# Fitting a nanobody to RNA-binding protein 25

This site on RNA-binding protein 25 mixes charged and greasy side chains on a largely helical surface. A binder must cover nonpolar patches without stranding charges away from water or a partner.

Target sequence: MGHHHHHHMKRKHIKSLIEKIPTAKPELFAYPLDWSIVDSILMERRIRPWINKKIIEYIGEEEATLVDFVCSKVMAHSSPQSILDDVAMVLDEEAEVFIVKMWRLLIYETEAKKIGLVK

Starting nanobody: QVQLQESGGGLVQAGDSLRLSCAASGRTSRINVMGWFRQAPGKEREFVAASGSDTLYADSVKGRFTISRNNAKNTVYLQMNSLKPEDTAVYYCVALVYFYRALWLDKNMYDYWGQGTQVTVSS

In silico complex, binder last:
């Protein structure tokens, strides 16, 4: 009975949330990320799978050491610029795009959890 | 290292149909999602449709547009029926390596973009 309205409202909230995420790098990296929500469950279910896929895209193969490194830096609450500088040693010019998108994902996932769009 | 090439745009009358195609080349084996955004003059790019493990359509096109894929050819299609003047836009093919379905709506998360193909619907 209410399934159609529920999906429509959920998608409207998702669109609204995405629109709030800054598009410019300075504002994005300054976003007040809620680190209390960035836990091992979020990392394993949402963030790590994305990091792994992106690294395979850039390097052409799985690289578990680099994936673990990036995940550990996020869990340590490292600044996005610090992580960017470190990964640039391996990813070169792709590092900025990688970290910018990773930060968009982090903001989305943490904000979505705060409003109950995800568990 | 993926290139996307759109085709099939043109000028049509309201009520007509068009079929857009987008062929992906390069390192395509890692692409999980292909789809379409569009940009009307003076507006931001907006989501139209995407195909991955499932399909997703913008509300404004649901029921009129159908997205489909030929994975053997790394090609995505957009069948556009019952076209309206407000469908006039440049249509961009997009591709995404991997991502959660909710973020298929986020233009800033797509890895690859085509050059665009113009669709003009006259009244």
């Amino acid at each position: 009975m209410g399934h159609h309205h529920h999906h429509h409202m959920k998608r409207k909230h998702i669109k609204s949330l995405i629109e709030k995420i800054p598009t410019a790098k300075p504002e994005l990296f300054a976003y007040p990320l809620d680190w209390s929500i960035v836990d091992s469950i979020l990392m394993e279910r949402r963030i790590r799978p994305w990091i792994n896929k992106k690294i395979i895209e850039y390097i052409g193969e799985e690289e578990a050491t680099l994936v673990d490194f990036v995940c550990s830096k996020v869990m340590a609450h490292s600044s996005p610029q610090s992580i960017l500088d470190d990964v640039a040693m391996v990813l070169d010019e792709e590092a900025e795009v990688f970290i910018v998108k990773m930060w968009r994902l982090l903001i989305y996932e943490t904000e979505a959890k705060k409003i109950g769009l995800v568990k | 290292q993926v290139q996307l090439q759109e085709s099939g745009g043109g000028l049509v009358q309201a009520g007509d149909s068009l079929r857009l195609s987008c062929a992906a080349s390069g390192r395509t084996s890692r692409i999980n999602v292909m789809g379409w955004f569009r940009q009307a003059p003076g507006k931001e790019r907006e989501f139209v449709a995407a195909s991955g493990s499932d399909t997703l359509y913008a509300d404004s096109v649901k029921g009129r547009f159908t997205i489909s894929r030929n994975n053997a050819k790394n090609t995505v299609y957009l069948q556009m029926n019952s076209l309206k003047p407000e469908d006039t836009a440049v249509y961009y093919c997009v591709a995404l390596v991997y991502f959660y379905r909710a973020l298929w709506l986020d233009k800033n998360m797509y890895d690859y973009w085509g050059q665009g193909t113009q669709v003009t619907v006259s009244s």

Whether a change helps, harms or leaves binding alone is decided by computation, and the structures too are modelled, not measured. Each design is compared with the reference, the best so far, initially the starting nanobody. Numbering is sequential along each chain. Changed residues are always the nanobody's, and the residues they touch are the target's.

## 1. Positions 106 and 108

In CDR3, Asp106 touches Ile18 and forms a salt bridge with Arg104, which Asn108 also contacts. What follows from p.Asp106Ser with p.Asn108Ala?

The design greatly underperforms in silico and cannot be placed reliably. Weakened contact with Arg104 may be responsible, through either change.

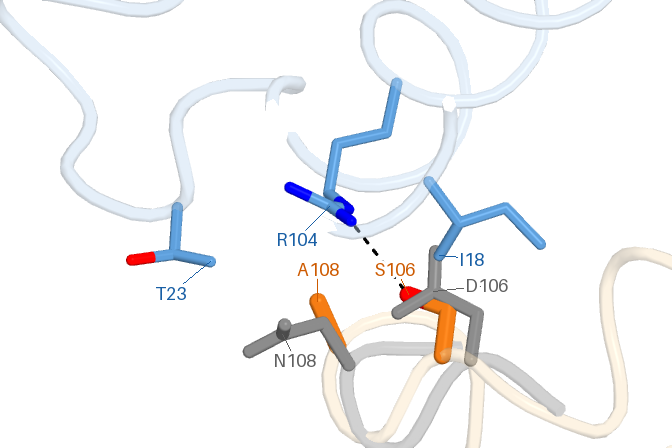
The changes p.Asp106Ser and p.Asn108Ala near target Ile18 and Arg104, with old side chains gray, new ones orange and target residues blue. Each close-up shows one of several predicted models, with close polar atoms joined by dashes; the description keeps to bonds found in a majority of the models.

## 2. Positions 57 and 58

In CDR2, the Tyr57 backbone hydrogen-bonds to Arg11, which Ala58 grazes. How does p.Tyr57Val with p.Ala58Arg fare?

The pair is predicted to be neutral and is not kept. Valine preserves the bond, which needs no particular side chain, while Arg58 sits near the like-charged Lys15.

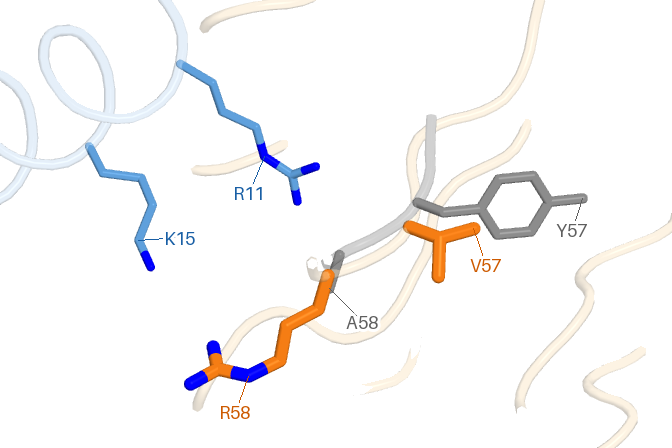
The changes p.Tyr57Val and p.Ala58Arg near target Arg11 and Lys15.

## 3. Positions 110 and 111

In CDR3, Tyr110 brushes Lys101, and Asp111 pairs with Lys54 and Lys101. What do p.Tyr110Val and p.Asp111Asn do together?

They are expected to reduce affinity sharply, and the pose becomes uncertain. Uncharged asparagine cannot form salt bridges, a plausible cause, though valine may contribute.

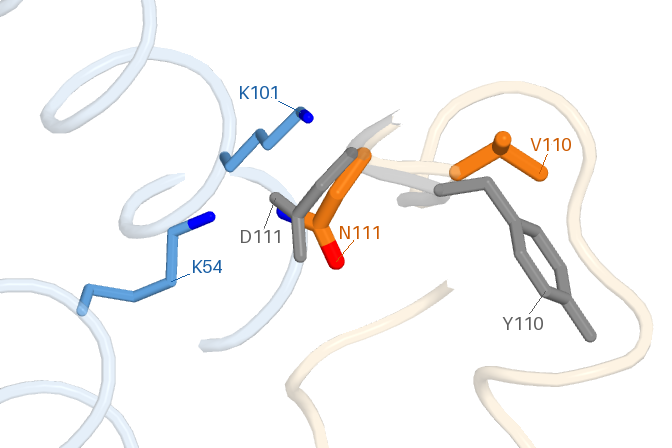
The changes p.Tyr110Val and p.Asp111Asn, overlaid on the reference pose, near target Lys54 and Lys101.

## 4. Positions 56 and 106

Leu56 in CDR2 rests against Arg11, and Asp106 pairs with Arg104. How does p.Leu56Glu with p.Asp106Gln compare?

It is far inferior by the score, with no dependable pose. Losing either the leucine's packing or the aspartate's charge could explain this.

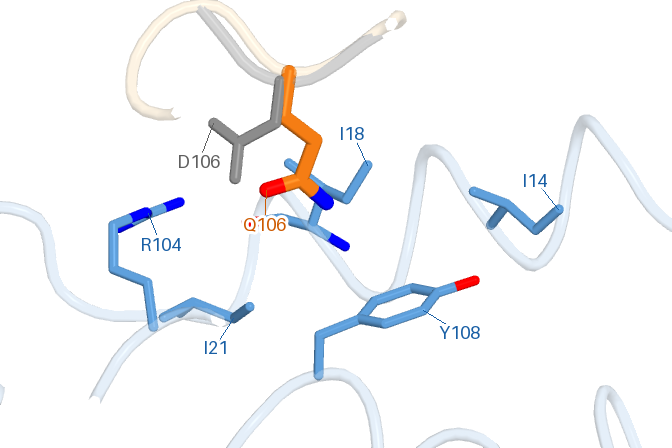
The change p.Asp106Gln, overlaid on the reference pose, near target Ile18, Arg104 and Tyr108.

## 5. Position 105

The nanobody's Leu105 in CDR3 lies against Arg11 and Lys15. What is the effect of p.Leu105Gly?

The change is predicted to destabilize the complex severely. Glycine makes no lasting contact, and nanobody Tyr57, Tyr98 and Phe99 each lose one. Leucine probably braces the loop against the hydrocarbon stems of those basic residues.

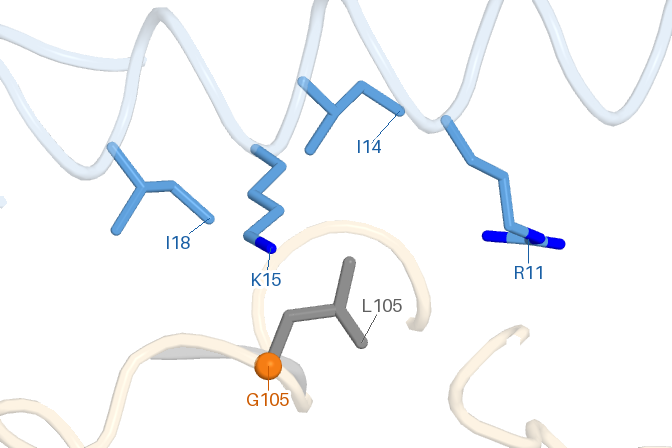
The change p.Leu105Gly near target Arg11, Ile14, Lys15 and Ile18.

## 6. Positions 58 and 106

Ala58 only skims Arg11, while Asp106 meets Ile18 and Arg104. What comes of p.Ala58Gly with p.Asp106Ser?

The pair is predicted to be strongly deleterious, and the binding mode is unresolved. The lost salt bridge is again a suspect, although glycine could also loosen CDR2.

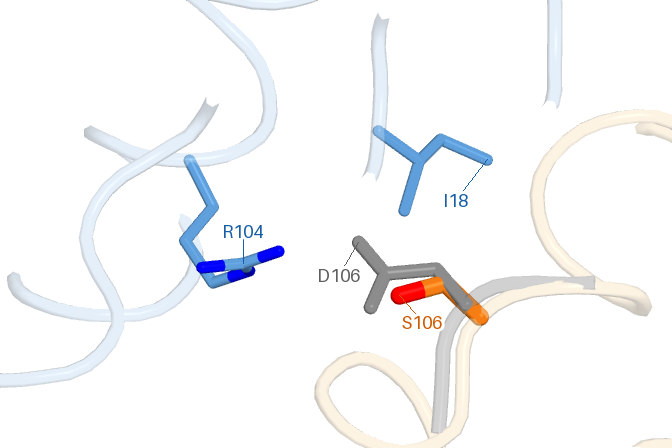
The change p.Asp106Ser, overlaid on the reference pose, near target Ile18 and Arg104.

## 7. Positions 30 and 100

Arg30 in CDR1 touches Ile56 and Gly60, hydrogen-bonding to the latter's backbone. Tyr100 in CDR3 leans on Arg46. How does p.Arg30Ser with p.Tyr100Asp fare?

This design far outperforms the reference in silico and replaces it. Asp100 forms a salt bridge with Arg46, despite the target's nearby Glu109. Ser30 hydrogen-bonds to Glu57, and nanobody Arg27 gains a bond to that residue's backbone, while nanobody Phe99 and Ala102 lose packing. Better polar pairing probably explains the gain, but neither change can be credited alone.

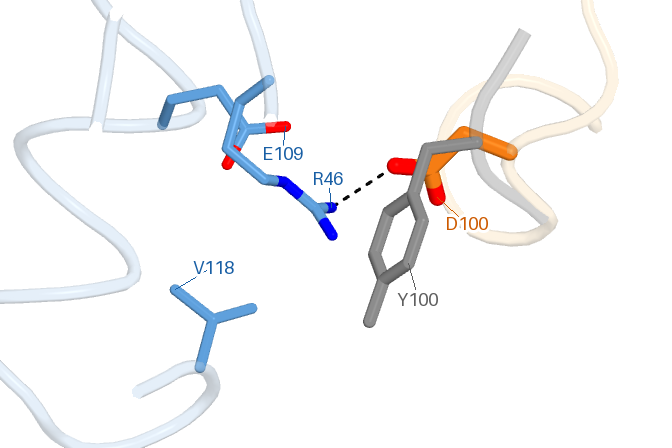
The change p.Tyr100Asp near target Arg46 and Glu109.

## 8. Position 98

Tyr98 in CDR3 nestles against Pro49, Trp50 and Lys53. What does p.Tyr98Phe do?

Predicted affinity is essentially unchanged, so the reference stays. Phenylalanine keeps all these contacts, suggesting that the ring matters more than the hydroxyl.

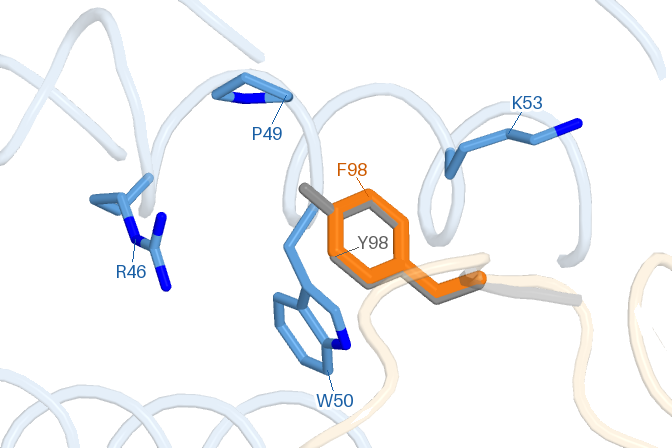
The change p.Tyr98Phe near target Pro49, Trp50 and Lys53.

## 9. Position 53

Ser53 in CDR2 has no persistent partner on the target. What follows from p.Ser53Gly?

The design is superior by the score and becomes the reference. Glycine makes no steady contact either, but hydrogen bonds appear from the nanobody's Val97 backbone to Lys54 and from its Tyr98 to the Trp50 backbone. The effect seems indirect, perhaps letting CDR3 settle differently.

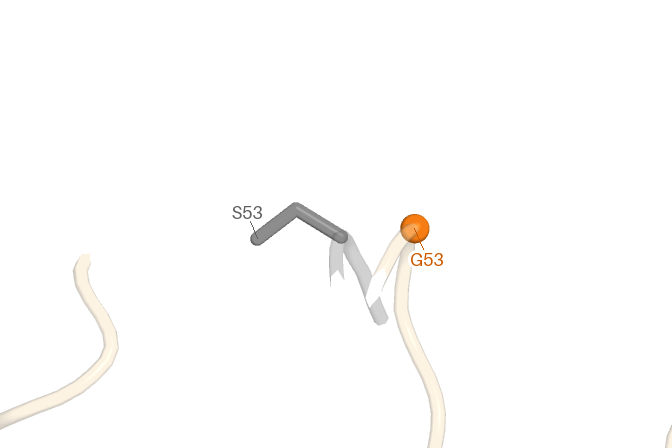
The change p.Ser53Gly, with no target residue close enough to draw.

## 10. Positions 56 and 102

Leu56 contacts Arg11, and Ala102 in CDR3 now touches Tyr108. How does p.Leu56Glu with p.Ala102Leu compare?

It underperforms by a wide margin in silico. Glu56 pairs with Arg11 and Leu102 reaches Ile14 as well as Tyr108, but the newly gained bonds to Lys54 and Trp50 disappear. Either change may shift the overall fit.

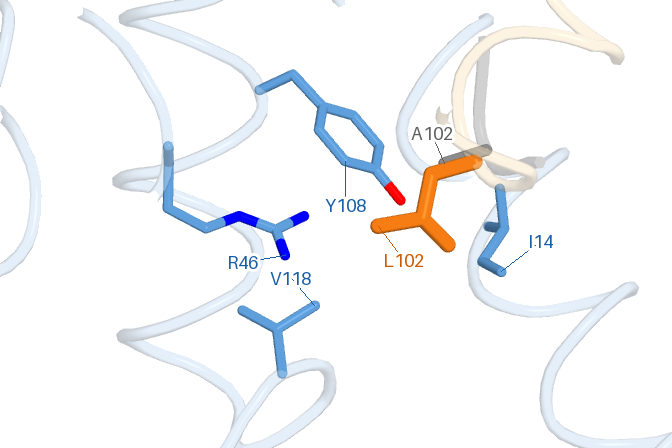
The change p.Ala102Leu near target Ile14 and Tyr108.

## 11. Position 111

Asp111 bridges Lys54 and Lys101. What is the effect of p.Asp111Tyr?

A large drop in affinity is expected, and no clear pose emerges. Together with the asparagine design, this suggests that these lysines need a compact, negatively charged partner.

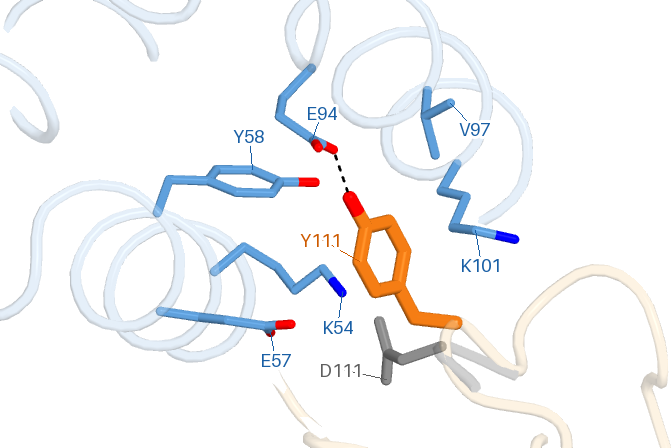
The change p.Asp111Tyr, overlaid on the reference pose, near target Lys54 and Lys101.

## 12. Position 27

Arg27 in CDR1 forms a salt bridge with Glu57 and hydrogen-bonds to the backbones of Ile56 and Glu57. What comes of p.Arg27Glu?

The complex is predicted to be greatly destabilized. Glu27 loses hold of the target, and bonds from nanobody Gln1, Val97 and Tyr98 also go. Glutamate cannot donate arginine's hydrogen bonds and is probably repelled by Glu57.

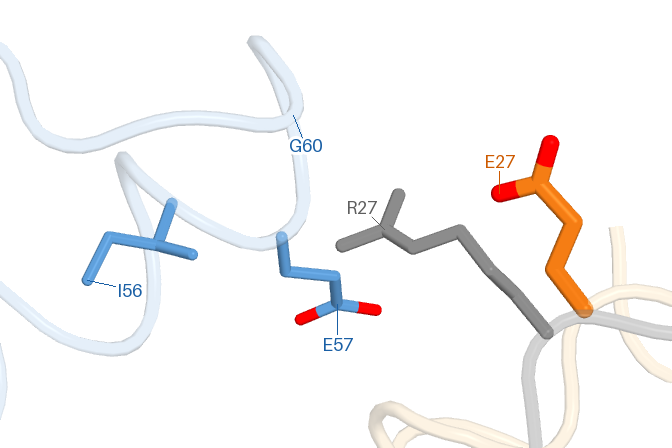
The change p.Arg27Glu near target Ile56, Glu57 and Gly60.

## 13. Position 102

The methyl group of Ala102 sits against Tyr108. How does p.Ala102Gly fare?

It is inferior by the score. Glycine merely brushes Ile14, Ile18 and Tyr108, and the bonds to Lys54 and Trp50 are lost. Alanine may supply just enough bulk to seat the loop.

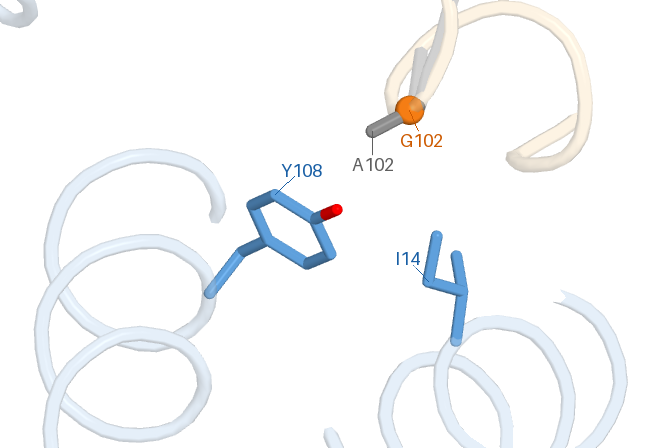
The change p.Ala102Gly near target Ile14 and Tyr108.

## 14. Position 58

Ala58 makes only glancing contact with Arg11. What does p.Ala58Gln do?

The change is predicted to be neutral and is not adopted. Gln58 finds no steady partner, and nanobody Gln1 and Tyr57 lose hydrogen bonds. This peripheral position apparently has room for longer side chains.

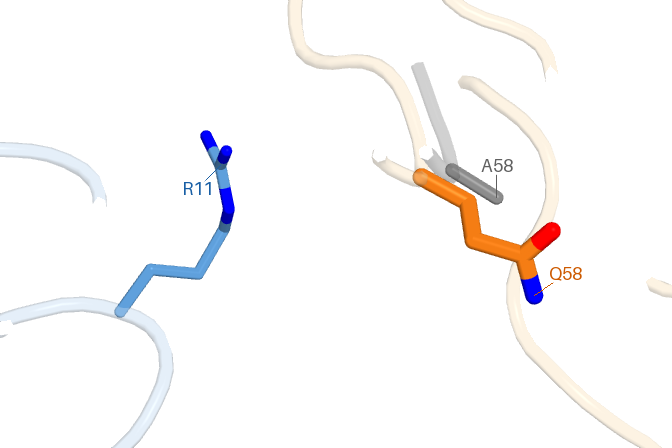
The change p.Ala58Gln near target Arg11.

## 15. Position 33

Val33 in CDR1 has no stable contact with the target. What follows from p.Val33Thr?

The design roughly matches the reference in silico, and valine stays. Similarly shaped threonine also lacks a steady partner. Nanobody Tyr57 and Tyr98 lose hydrogen bonds, so those bonds alone seem not to decide outcomes.

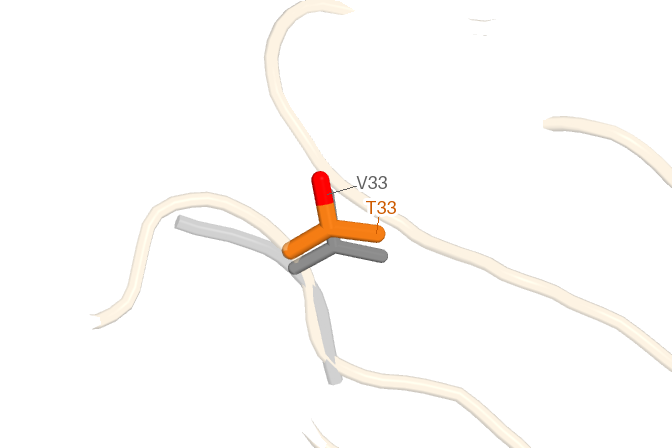
The change p.Val33Thr, with no target residue close enough to draw.

## 16. Positions 98 and 105

Tyr98 covers Pro49, Trp50 and Lys53 and bonds to the Trp50 backbone, while nanobody Leu105 now touches Arg11 and Ile14. How does p.Tyr98Leu with p.Leu105Val compare?

The pair is predicted to be highly deleterious. Leu98 retains only Trp50, Val105 just reaches Ile18, and several bonds to Glu57 vanish. Despite new packing by nanobody Phe99 and Leu103, both smaller side chains probably underfill their sites, though their shares are unknown.

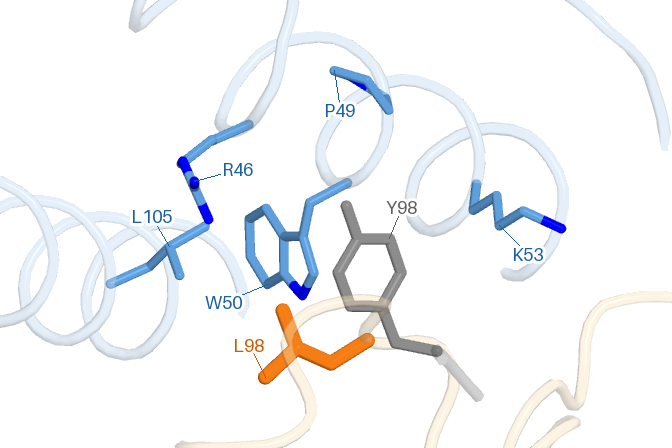
The change p.Tyr98Leu near target Pro49, Trp50 and Lys53.

## 17. Position 112

Tyr112 in CDR3 lies against Glu57 and hydrogen-bonds to it. What is the effect of p.Tyr112Phe?

It is expected to reduce affinity. The ring stays in contact but its hydrogen bond goes, as do links to Glu57 from nanobody Gln1, Arg27 and Ser30. This hydroxyl appears to organize a wider polar network.

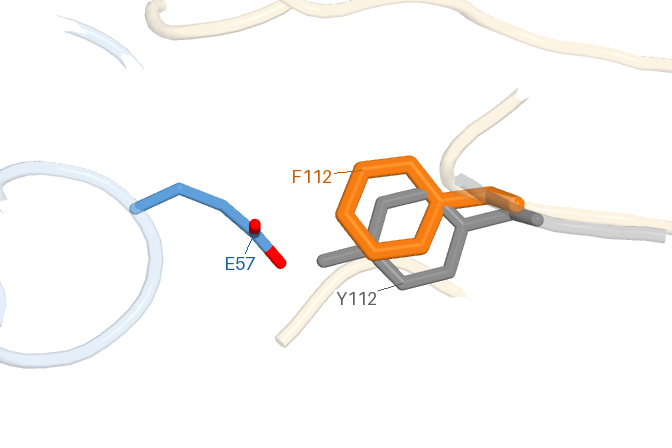
The change p.Tyr112Phe beside target Glu57.

## 18. Positions 99 and 106

Phe99 in CDR3 now lacks a steady partner, while Asp106 still meets Ile18 and Arg104. What comes of p.Phe99Tyr with p.Asp106Gly?

The design is far inferior by the score and has no trustworthy pose. Every design replacing Asp106 fares this way, which implicates its salt bridge, although each carries a second change.

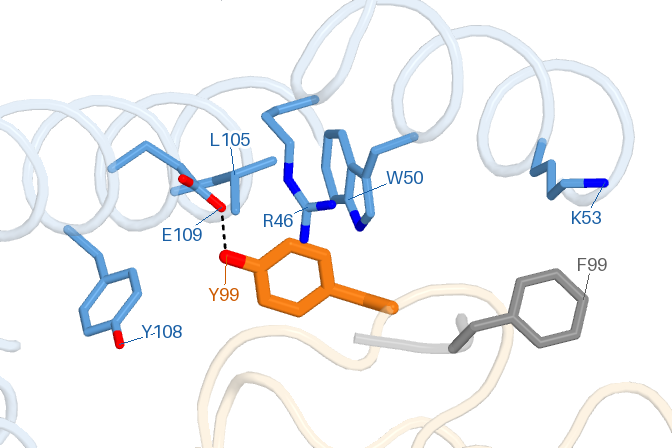
The change p.Phe99Tyr, in a poorly determined pose, near target Arg46, Trp50 and Leu105.

## What the target favors

The best design overall is design 9, carrying p.Arg30Ser, p.Ser53Gly and p.Tyr100Asp. It far outperforms the starting nanobody in silico, with a confidently predicted interface.

Final nanobody: QVQLQESGGGLVQAGDSLRLSCAASGRTSSINVMGWFRQAPGKEREFVAASGGDTLYADSVKGRFTISRNNAKNTVYLQMNSLKPEDTAVYYCVALVYFDRALWLDKNMYDYWGQGTQVTVSS

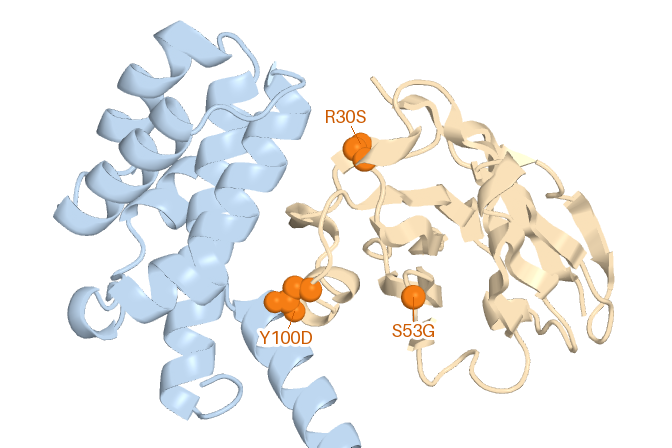
The final complex, with the target pale blue, the nanobody pale orange and the side chains that differ from the start as orange spheres.

The predictions favor acidic side chains facing the target's basic residues: nanobody Asp111 at Lys54 and Lys101, and probably Asp106 at Arg104 and Asp100 at Arg46. Target Glu57 is best served by hydrogen-bond donors, notably nanobody Arg27 and Tyr112, with Ser30 alongside.

For packing, they favor an aromatic ring at nanobody position 98 against target Pro49, Trp50 and Lys53, leucine at 105 against target Arg11 and Ile14, and alanine at 102 against target Tyr108. Glycine at 53 seems to help indirectly, while 33, 57 and 58 tolerate some variation.

The predictions argue against neutralizing the CDR3 aspartates at 106 and 111, reversing the charge at 27, removing the hydroxyl at 112, or shrinking 102 or 105. Glutamate at 56 is also suspect, though never tested alone, since a new salt bridge may not make up for a disturbed fit.